Design review of a minibinder against a DUF3806 domain-containing protein

The target was a DUF3806 domain-containing protein from Halobacteriales.

Target sequence: MSADASADPDPPESFRVAAGEFVDYWDDYPLDFTPASLRHLDSLVDTYYGPDDVDSDPEALSGVAVQLGSYLGETLVRAHDGAWQQGRLNWSVTLEGPDGEATVNVFGVAAGALAEPAAFHGTYAEVAGEIGLV

Starting binder sequence: MSESEVEPELLKLAREEGDEELANLIGAIMVNAVRGDKERLEEALDTLEEKVPDFPEKREEFEKLLEKIGKMTPKEMVRFGKRMIKEEKQ

Here is the predicted structure of the unmutated complex.
Amino acid sequence: MSADASADPDPPESFRVAAGEFVDYWDDYPLDFTPASLRHLDSLVDTYYGPDDVDSDPEALSGVAVQLGSYLGETLVRAHDGAWQQGRLNWSVTLEGPDGEATVNVFGVAAGALAEPAAFHGTYAEVAGEIGLV
Amino acid sequence: MSESEVEPELLKLAREEGDEELANLIGAIMVNAVRGDKERLEEALDTLEEKVPDFPEKREEFEKLLEKIGKMTPKEMVRFGKRMIKEEKQ
Repeated sequence: MSADASADPDPPESFRVAAGEFVDYWDDYPLDFTPASLRHLDSLVDTYYGPDDVDSDPEALSGVAVQLGSYLGETLVRAHDGAWQQGRLNWSVTLEGPDGEATVNVFGVAAGALAEPAAFHGTYAEVAGEIGLV
Repeated sequence: MSESEVEPELLKLAREEGDEELANLIGAIMVNAVRGDKERLEEALDTLEEKVPDFPEKREEFEKLLEKIGKMTPKEMVRFGKRMIKEEKQ
């Protein structure tokens, strides 16, 4: 089969890889790309990346934020056939439900989780509820 | 305020403002820096400068940090994340 891994992945593939590496690193958390796992992601982030812990390595924080946003995004893609979409400044995931459409700024949610208590599951629940997915 | 705290200062501003738009902008900066998308990164930094009066004083230092981050592979991002965890555990 082809060796496509020799080229830099396109952005959605890069996010998928980043999410997978995050899951591999945190192998004692049940990060299975389901909406329920977002509660575990909230707990992980609040334990190891809380507001008091954010000041120690700015370079690593951007990498972790991309991993976290990628995990949220891939969860939405897998759970609800979400689509990665490139906006003017960032990437997001668009969801469709019986009651409408929503766009989730997953990397903004990740940045917020590094500054405030993590709300990965809360954001999912609010968006999914608004468009009739739950 | 030390040079090593440029990105934590942005997170502090997001916390103090409680502004979803600012958090989204910071997320855009982070993702475009990691992706190496210099055009979108520069546009996001210009937008931040318009919204945060003190940002121009920190811009040069912040751009140096982001340029370094923009060269990270996924494996390097995981390695730096592991280092943060190690340093912040009890």

All structures and binding effects described here were computed, not measured.

1. A44->G with L65->E was predicted to be highly detrimental to binding relative to the starting design, the first parent sequence. Binder A44 had rested against target L89, and binder L65 against target E59, but the variant could not be placed reliably. Glycine removed a methyl group and may have loosened helix 3, while glutamate may have been repelled by E59. Their effects could not be separated, and neither was kept.

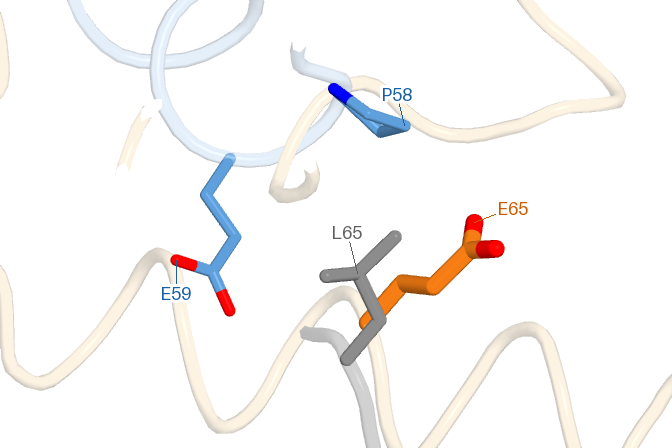
L65->E near target P58 and E59, overlaid on the parent pose, with the old side chain gray, the new one orange and target residues blue. Only one of the repeated predictions is pictured each time, with dashes for its possible hydrogen bonds; the text follows the consensus of the predictions, so the two can differ.

2. For N24->K, predicted binding was sharply down, and the parent sequence stood. Binder N24, in helix 2, had lain against target N105; with lysine, no dependable arrangement of the complex emerged. A long, charged side chain probably fitted poorly where a short, neutral amide had sat.

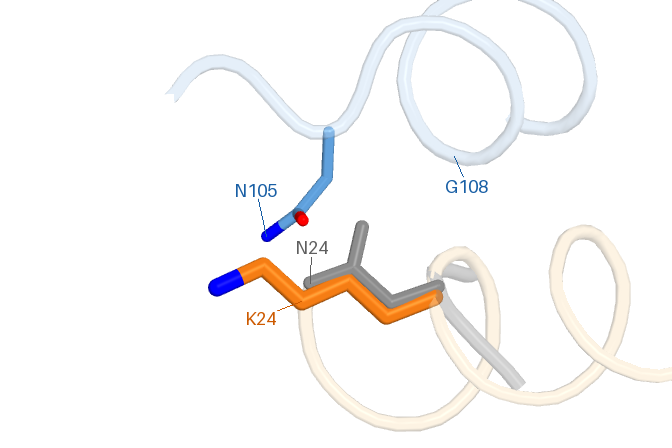
N24->K overlaid on the parent pose, beside target N105 and G108.

3. The G27->Q variant was expected to associate far less readily than the parent sequence and was dropped. Binder G27, in helix 2, had just grazed target F107, G108 and A111, and the variant's placement was uncertain. The absence of a side chain likely let the two helices approach closely, leaving no room for glutamine.

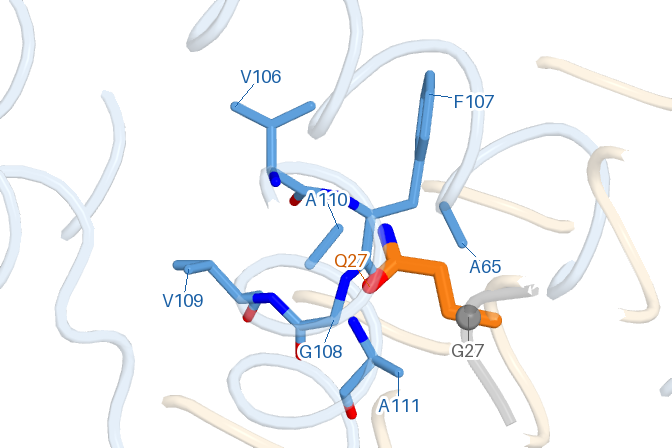
G27->Q overlaid on the parent pose, with target A65 and V106 through A111.

4. With G27->L and I85->L introduced, modelled binding weakened, and both were discarded. Binder G27 had faced the target helix around G108, while binder I85, in helix 6, had nestled against target Y25, W26 and Y49. No trustworthy pose was available to show new contacts. Crowding at position 27 would fit the previous round, although the altered branching at 85 may also have mattered.

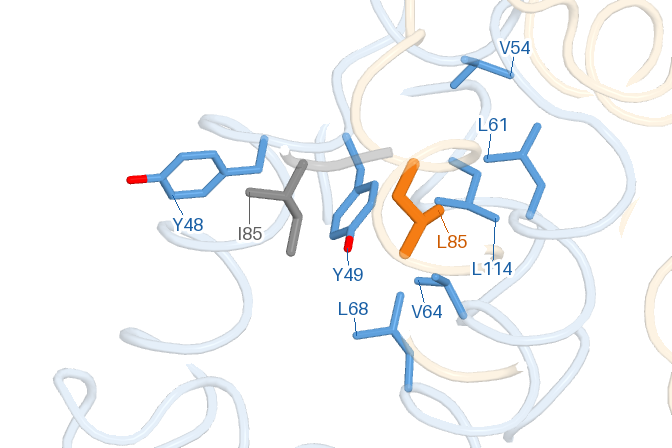
I85->L overlaid on the parent pose, among target residues including Y48, Y49, L61 and V64.

5. Owing to R35->T and M84->R, the predicted complex strengthened, and this variant became the parent sequence. In helix 2, binder T35 preserved arginine's contact with target F15. In helix 6, M84 had touched target D57 and A60, whereas R84 had no consistent partner. Binder K82 also gained target Y49, and binder P8 lost target D55. A compact, uncharged residue may have suited F15, or arginine may have complemented the acidic surface around D57, but neither change was tested alone.

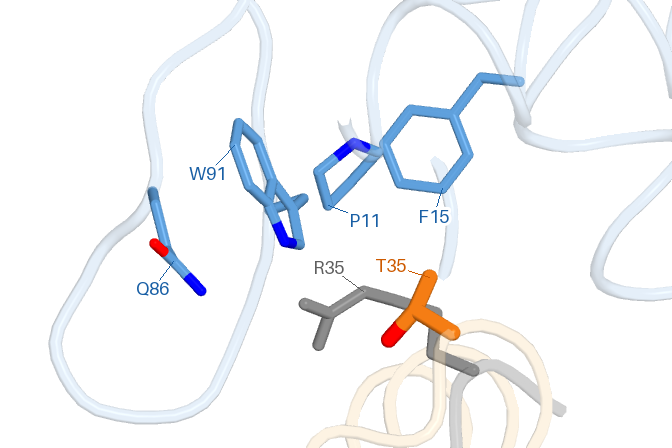
R35->T with target P11, F15, Q86 and W91.

6. With R83->S made, the binder was predicted to bind about equally well, so the parent sequence was retained. Binder R83, in helix 6, had only brushed target Y48, and serine made no lasting contact. The contact between binder K82 and target Y49 also disappeared. Neither interaction appeared to contribute much.

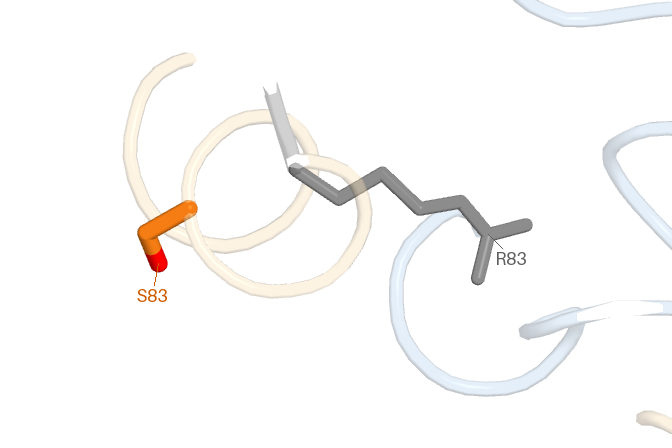
R83->S with the parent binder overlaid on the new pose and no target residue near enough to draw.

7. R40->L with V78->L was judged likely to be detrimental to binding and was not carried forward. Binder R40, in helix 3, had contacted target Q86 and L89 and hydrogen-bonded to the backbone of G87 and R88; leucine kept only Q86. In helix 5, binder L78 retained target Q67 but exchanged F22 and Y25 for E21. Binder K89 gained target W26 and a salt bridge to D28, while binder K82 lost target Y49. The missing hydrogen bonds offered a plausible explanation, though position 78 could have shared the cost.

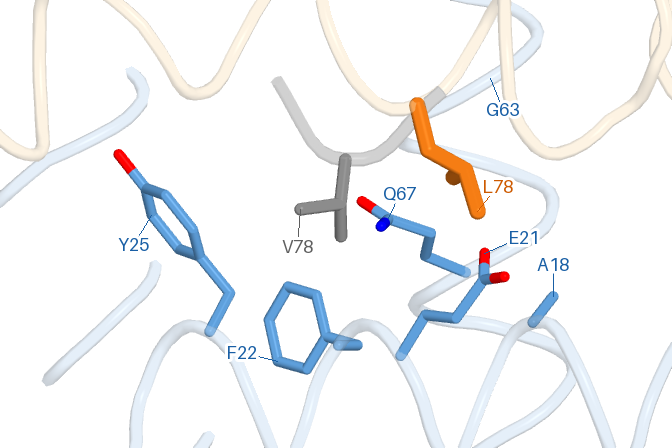
V78->L with target A18, E21, F22, Y25, G63 and Q67.

8. The call for T35->Y with R40->T was that predicted binding went down, and both were set aside. Binder Y35 kept target F15 and added S14 and V66, but binder T40 touched only target L89, without the backbone hydrogen bonds. Binder A28, V34 and K82 lost target L89, V66 and Y49, respectively. Arginine's reach and hydrogen-bond donors again seemed useful at 40, although the large tyrosine might also have displaced its neighbors.

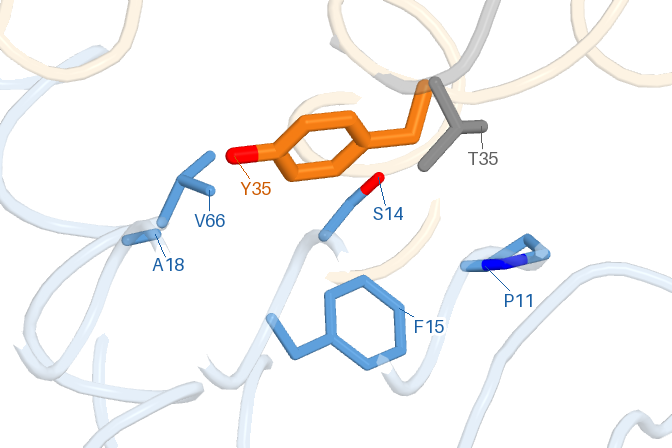
T35->Y with target P11, S14, F15, A18 and V66.

9. The F80->L variant was expected to associate about as readily as the parent sequence, which stayed in place. Binder F80, in the loop before helix 6, had skimmed target A60, and leucine made similarly faint contact with D57, E59 and A60. Elsewhere, binder S4 and L65 gained target P58, binder P8 moved from target P58 to D55, and binder K82 lost target Y49. This peripheral position apparently did not need an aromatic ring.

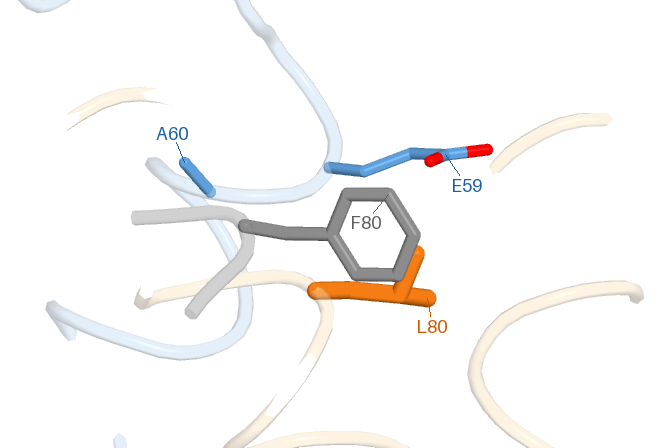
F80->L beside target E59 and A60.

10. When R84->H and E88->F were introduced, computed binding stayed about the same, and neither was adopted. Binder H84 met target D57 and hydrogen-bonded to it, where arginine had lacked a stable partner. Position 88, also in helix 6, held no persistent contact before or after. Binder F80 gained target E59, and binder K82 lost target Y49. An added hydrogen bond thus brought no evident net benefit, perhaps because water competed for it.

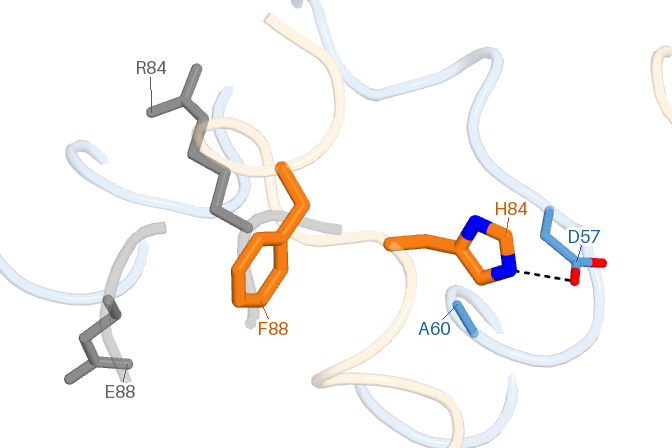
R84->H and E88->F near target D57 and A60, with the parent binder overlaid on the new pose.

11. After K12->E, the modelled complex held about as well as before, and the parent sequence was unchanged. Binder K12, in helix 1, had made glancing contact with target D55, which glutamate did not maintain. Binder S4 replaced P8 against target P58. Tolerance of a charge reversal suggested that any attraction between K12 and D55 was minor.

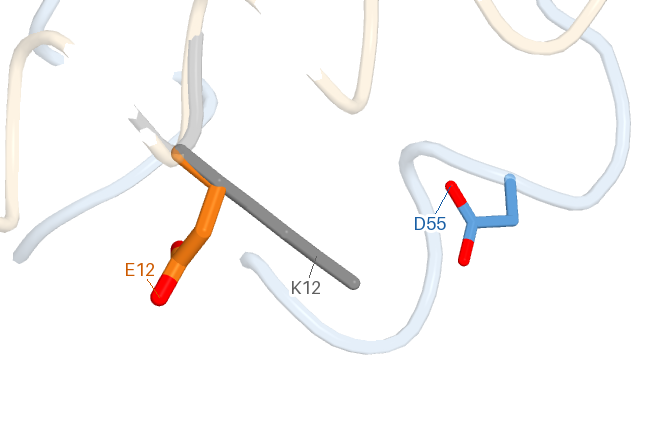
K12->E beside target D55.

12. With P8->R made, the binder was predicted to bind better, and the change joined T35 and R84 in the parent sequence. Binder P8, in helix 1, had leaned on target V54 and P58; arginine instead hydrogen-bonded to the backbone of target D57. Binder S4 and E7 gained hydrogen bonds to the backbone of target P58 and S62, respectively, and binder I69 moved from target S62 to G63. Binder T35 lost target F15, and binder R40 lost its bond to target G87. Arginine plausibly suited this acidic stretch, and removing proline may also have let the helix settle differently.

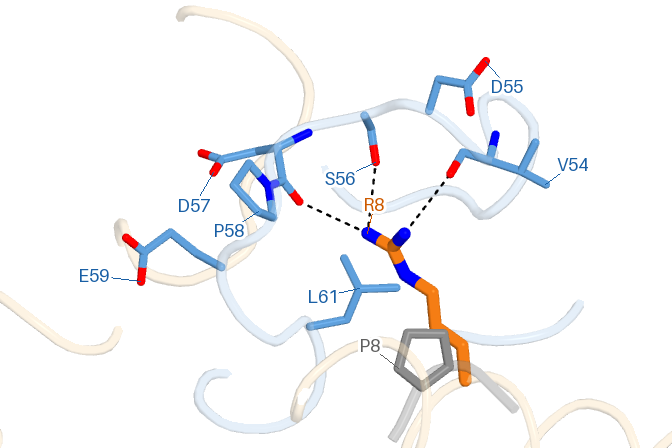
P8->R with target V54 through E59 and L61.

13. R84->F was predicted to be detrimental to binding relative to the new parent sequence, so arginine stayed. Binder R84 by then lay against target Y48, as did phenylalanine. Binder S4 and K68 gained interactions with target E59 and binder R40 regained its bond to target G87, while binder I69 lost target G63. These contacts did not explain the decline.

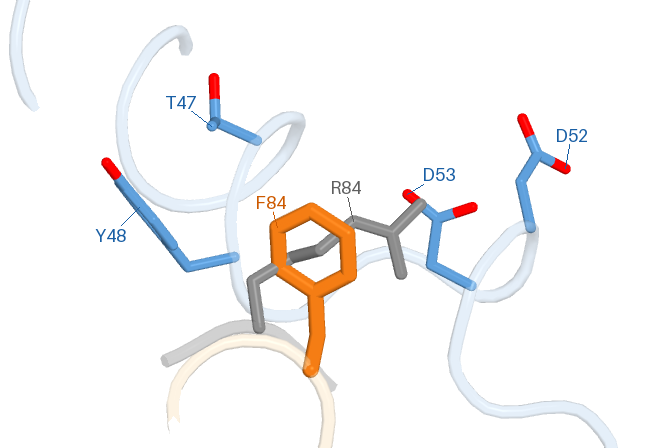
R84->F with target T47, Y48, D52 and D53.

14. For A28->Q with G81->Y, computed binding fell steeply, and both were rejected. Binder A28, in helix 2, had tucked against target L89 and N90, while binder G81, in the loop before helix 6, had lightly touched target Y49, A60 and L61. The variant had no convincing bound pose. Both changes added considerable bulk, so crowding at either site was possible.

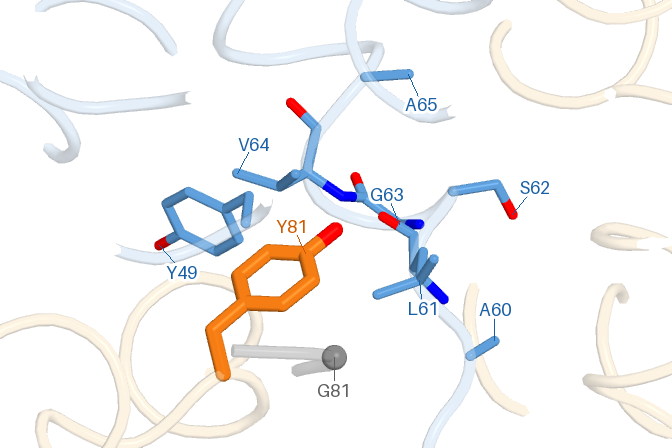
G81->Y overlaid on the parent pose, with target Y49 and A60 through A65.

15. The A28->R variant was expected to associate much less readily than the parent sequence, and alanine was kept. Binder A28's fit against target L89 and N90 gave way to a complex that could not be modelled with confidence. This single change suggested limited room beside the target loop, consistent with the previous round, but left the effect of G81->Y unresolved.

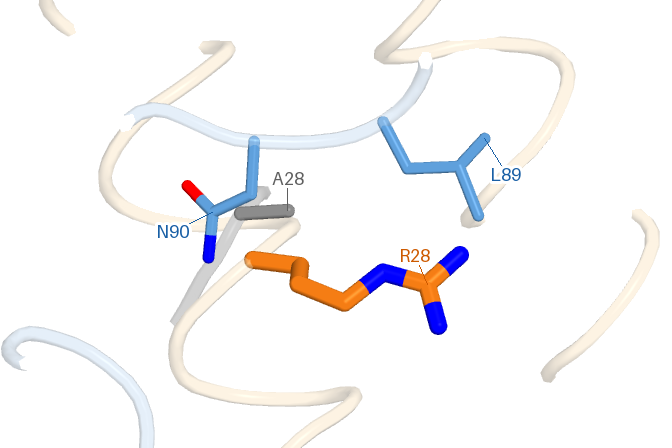
A28->R beside target L89 and N90.

16. With V34->F introduced, predicted binding improved, and the change was kept. Binder V34, in helix 2, had contacted only target V66; phenylalanine also reached S14 and F15. The pose shifted, and binder S4 came to rest against target P58 and E59, trading its hydrogen bond to P58 for one to S62, while binder E7 lost its bonds to target S62. The ring probably covered the hydrophobic patch at F15 and V66 more fully, though the shift may also have contributed.

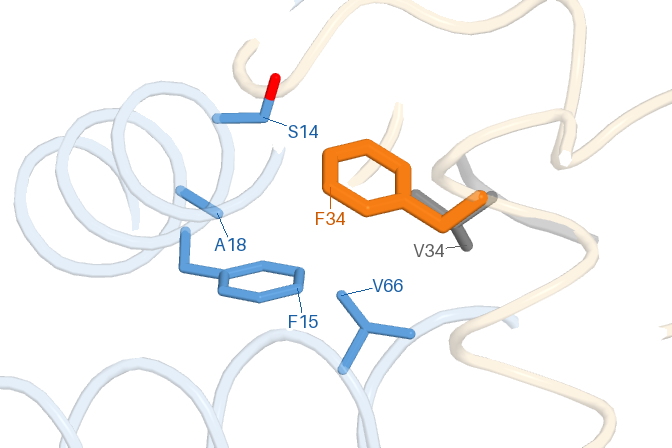
V34->F with target S14, F15, A18 and V66.

The best design overall came from round 16 and carried P8->R, V34->F, R35->T and M84->R. It was predicted to bind far better than the start, with a confidently modelled interface.

Final binder sequence: MSESEVERELLKLAREEGDEELANLIGAIMVNAFTGDKERLEEALDTLEEKVPDFPEKREEFEKLLEKIGKMTPKEMVRFGKRRIKEEKQ

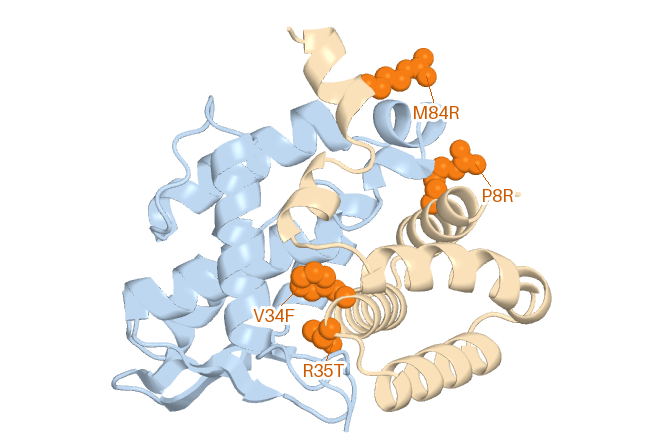
The whole final complex, with the target pale blue, the binder pale orange and side chains that differ from the start as orange spheres.

The predictions favored a close fit along binder helix 2: a short amide at 24 against target N105, glycine at 27 opposite target G108, and alanine at 28 beside target L89. Hydrophobic bulk was favored farther along, where binder V31, never varied, met target F15, W91 and F107, and binder F34 covered target F15 and V66. Arginine was favored at binder position 8, which in the final model hydrogen-bonded to the backbone of target D55. It also appeared useful at 40, reaching the backbone of target G87 and R88, although that evidence came from paired changes, as did the support for threonine at 35.

Binder V78 and I85 supplied further nonpolar contact, with target Y25 and Y48 respectively in the final model, and arginine was preferred to phenylalanine at 84. Binder positions 12, 80 and 83 tolerated the changes tried. The predictions argued most strongly against longer side chains at binder positions 24, 27 and 28, and against combining glycine at 44 with an acidic residue at 65, opposite target E59.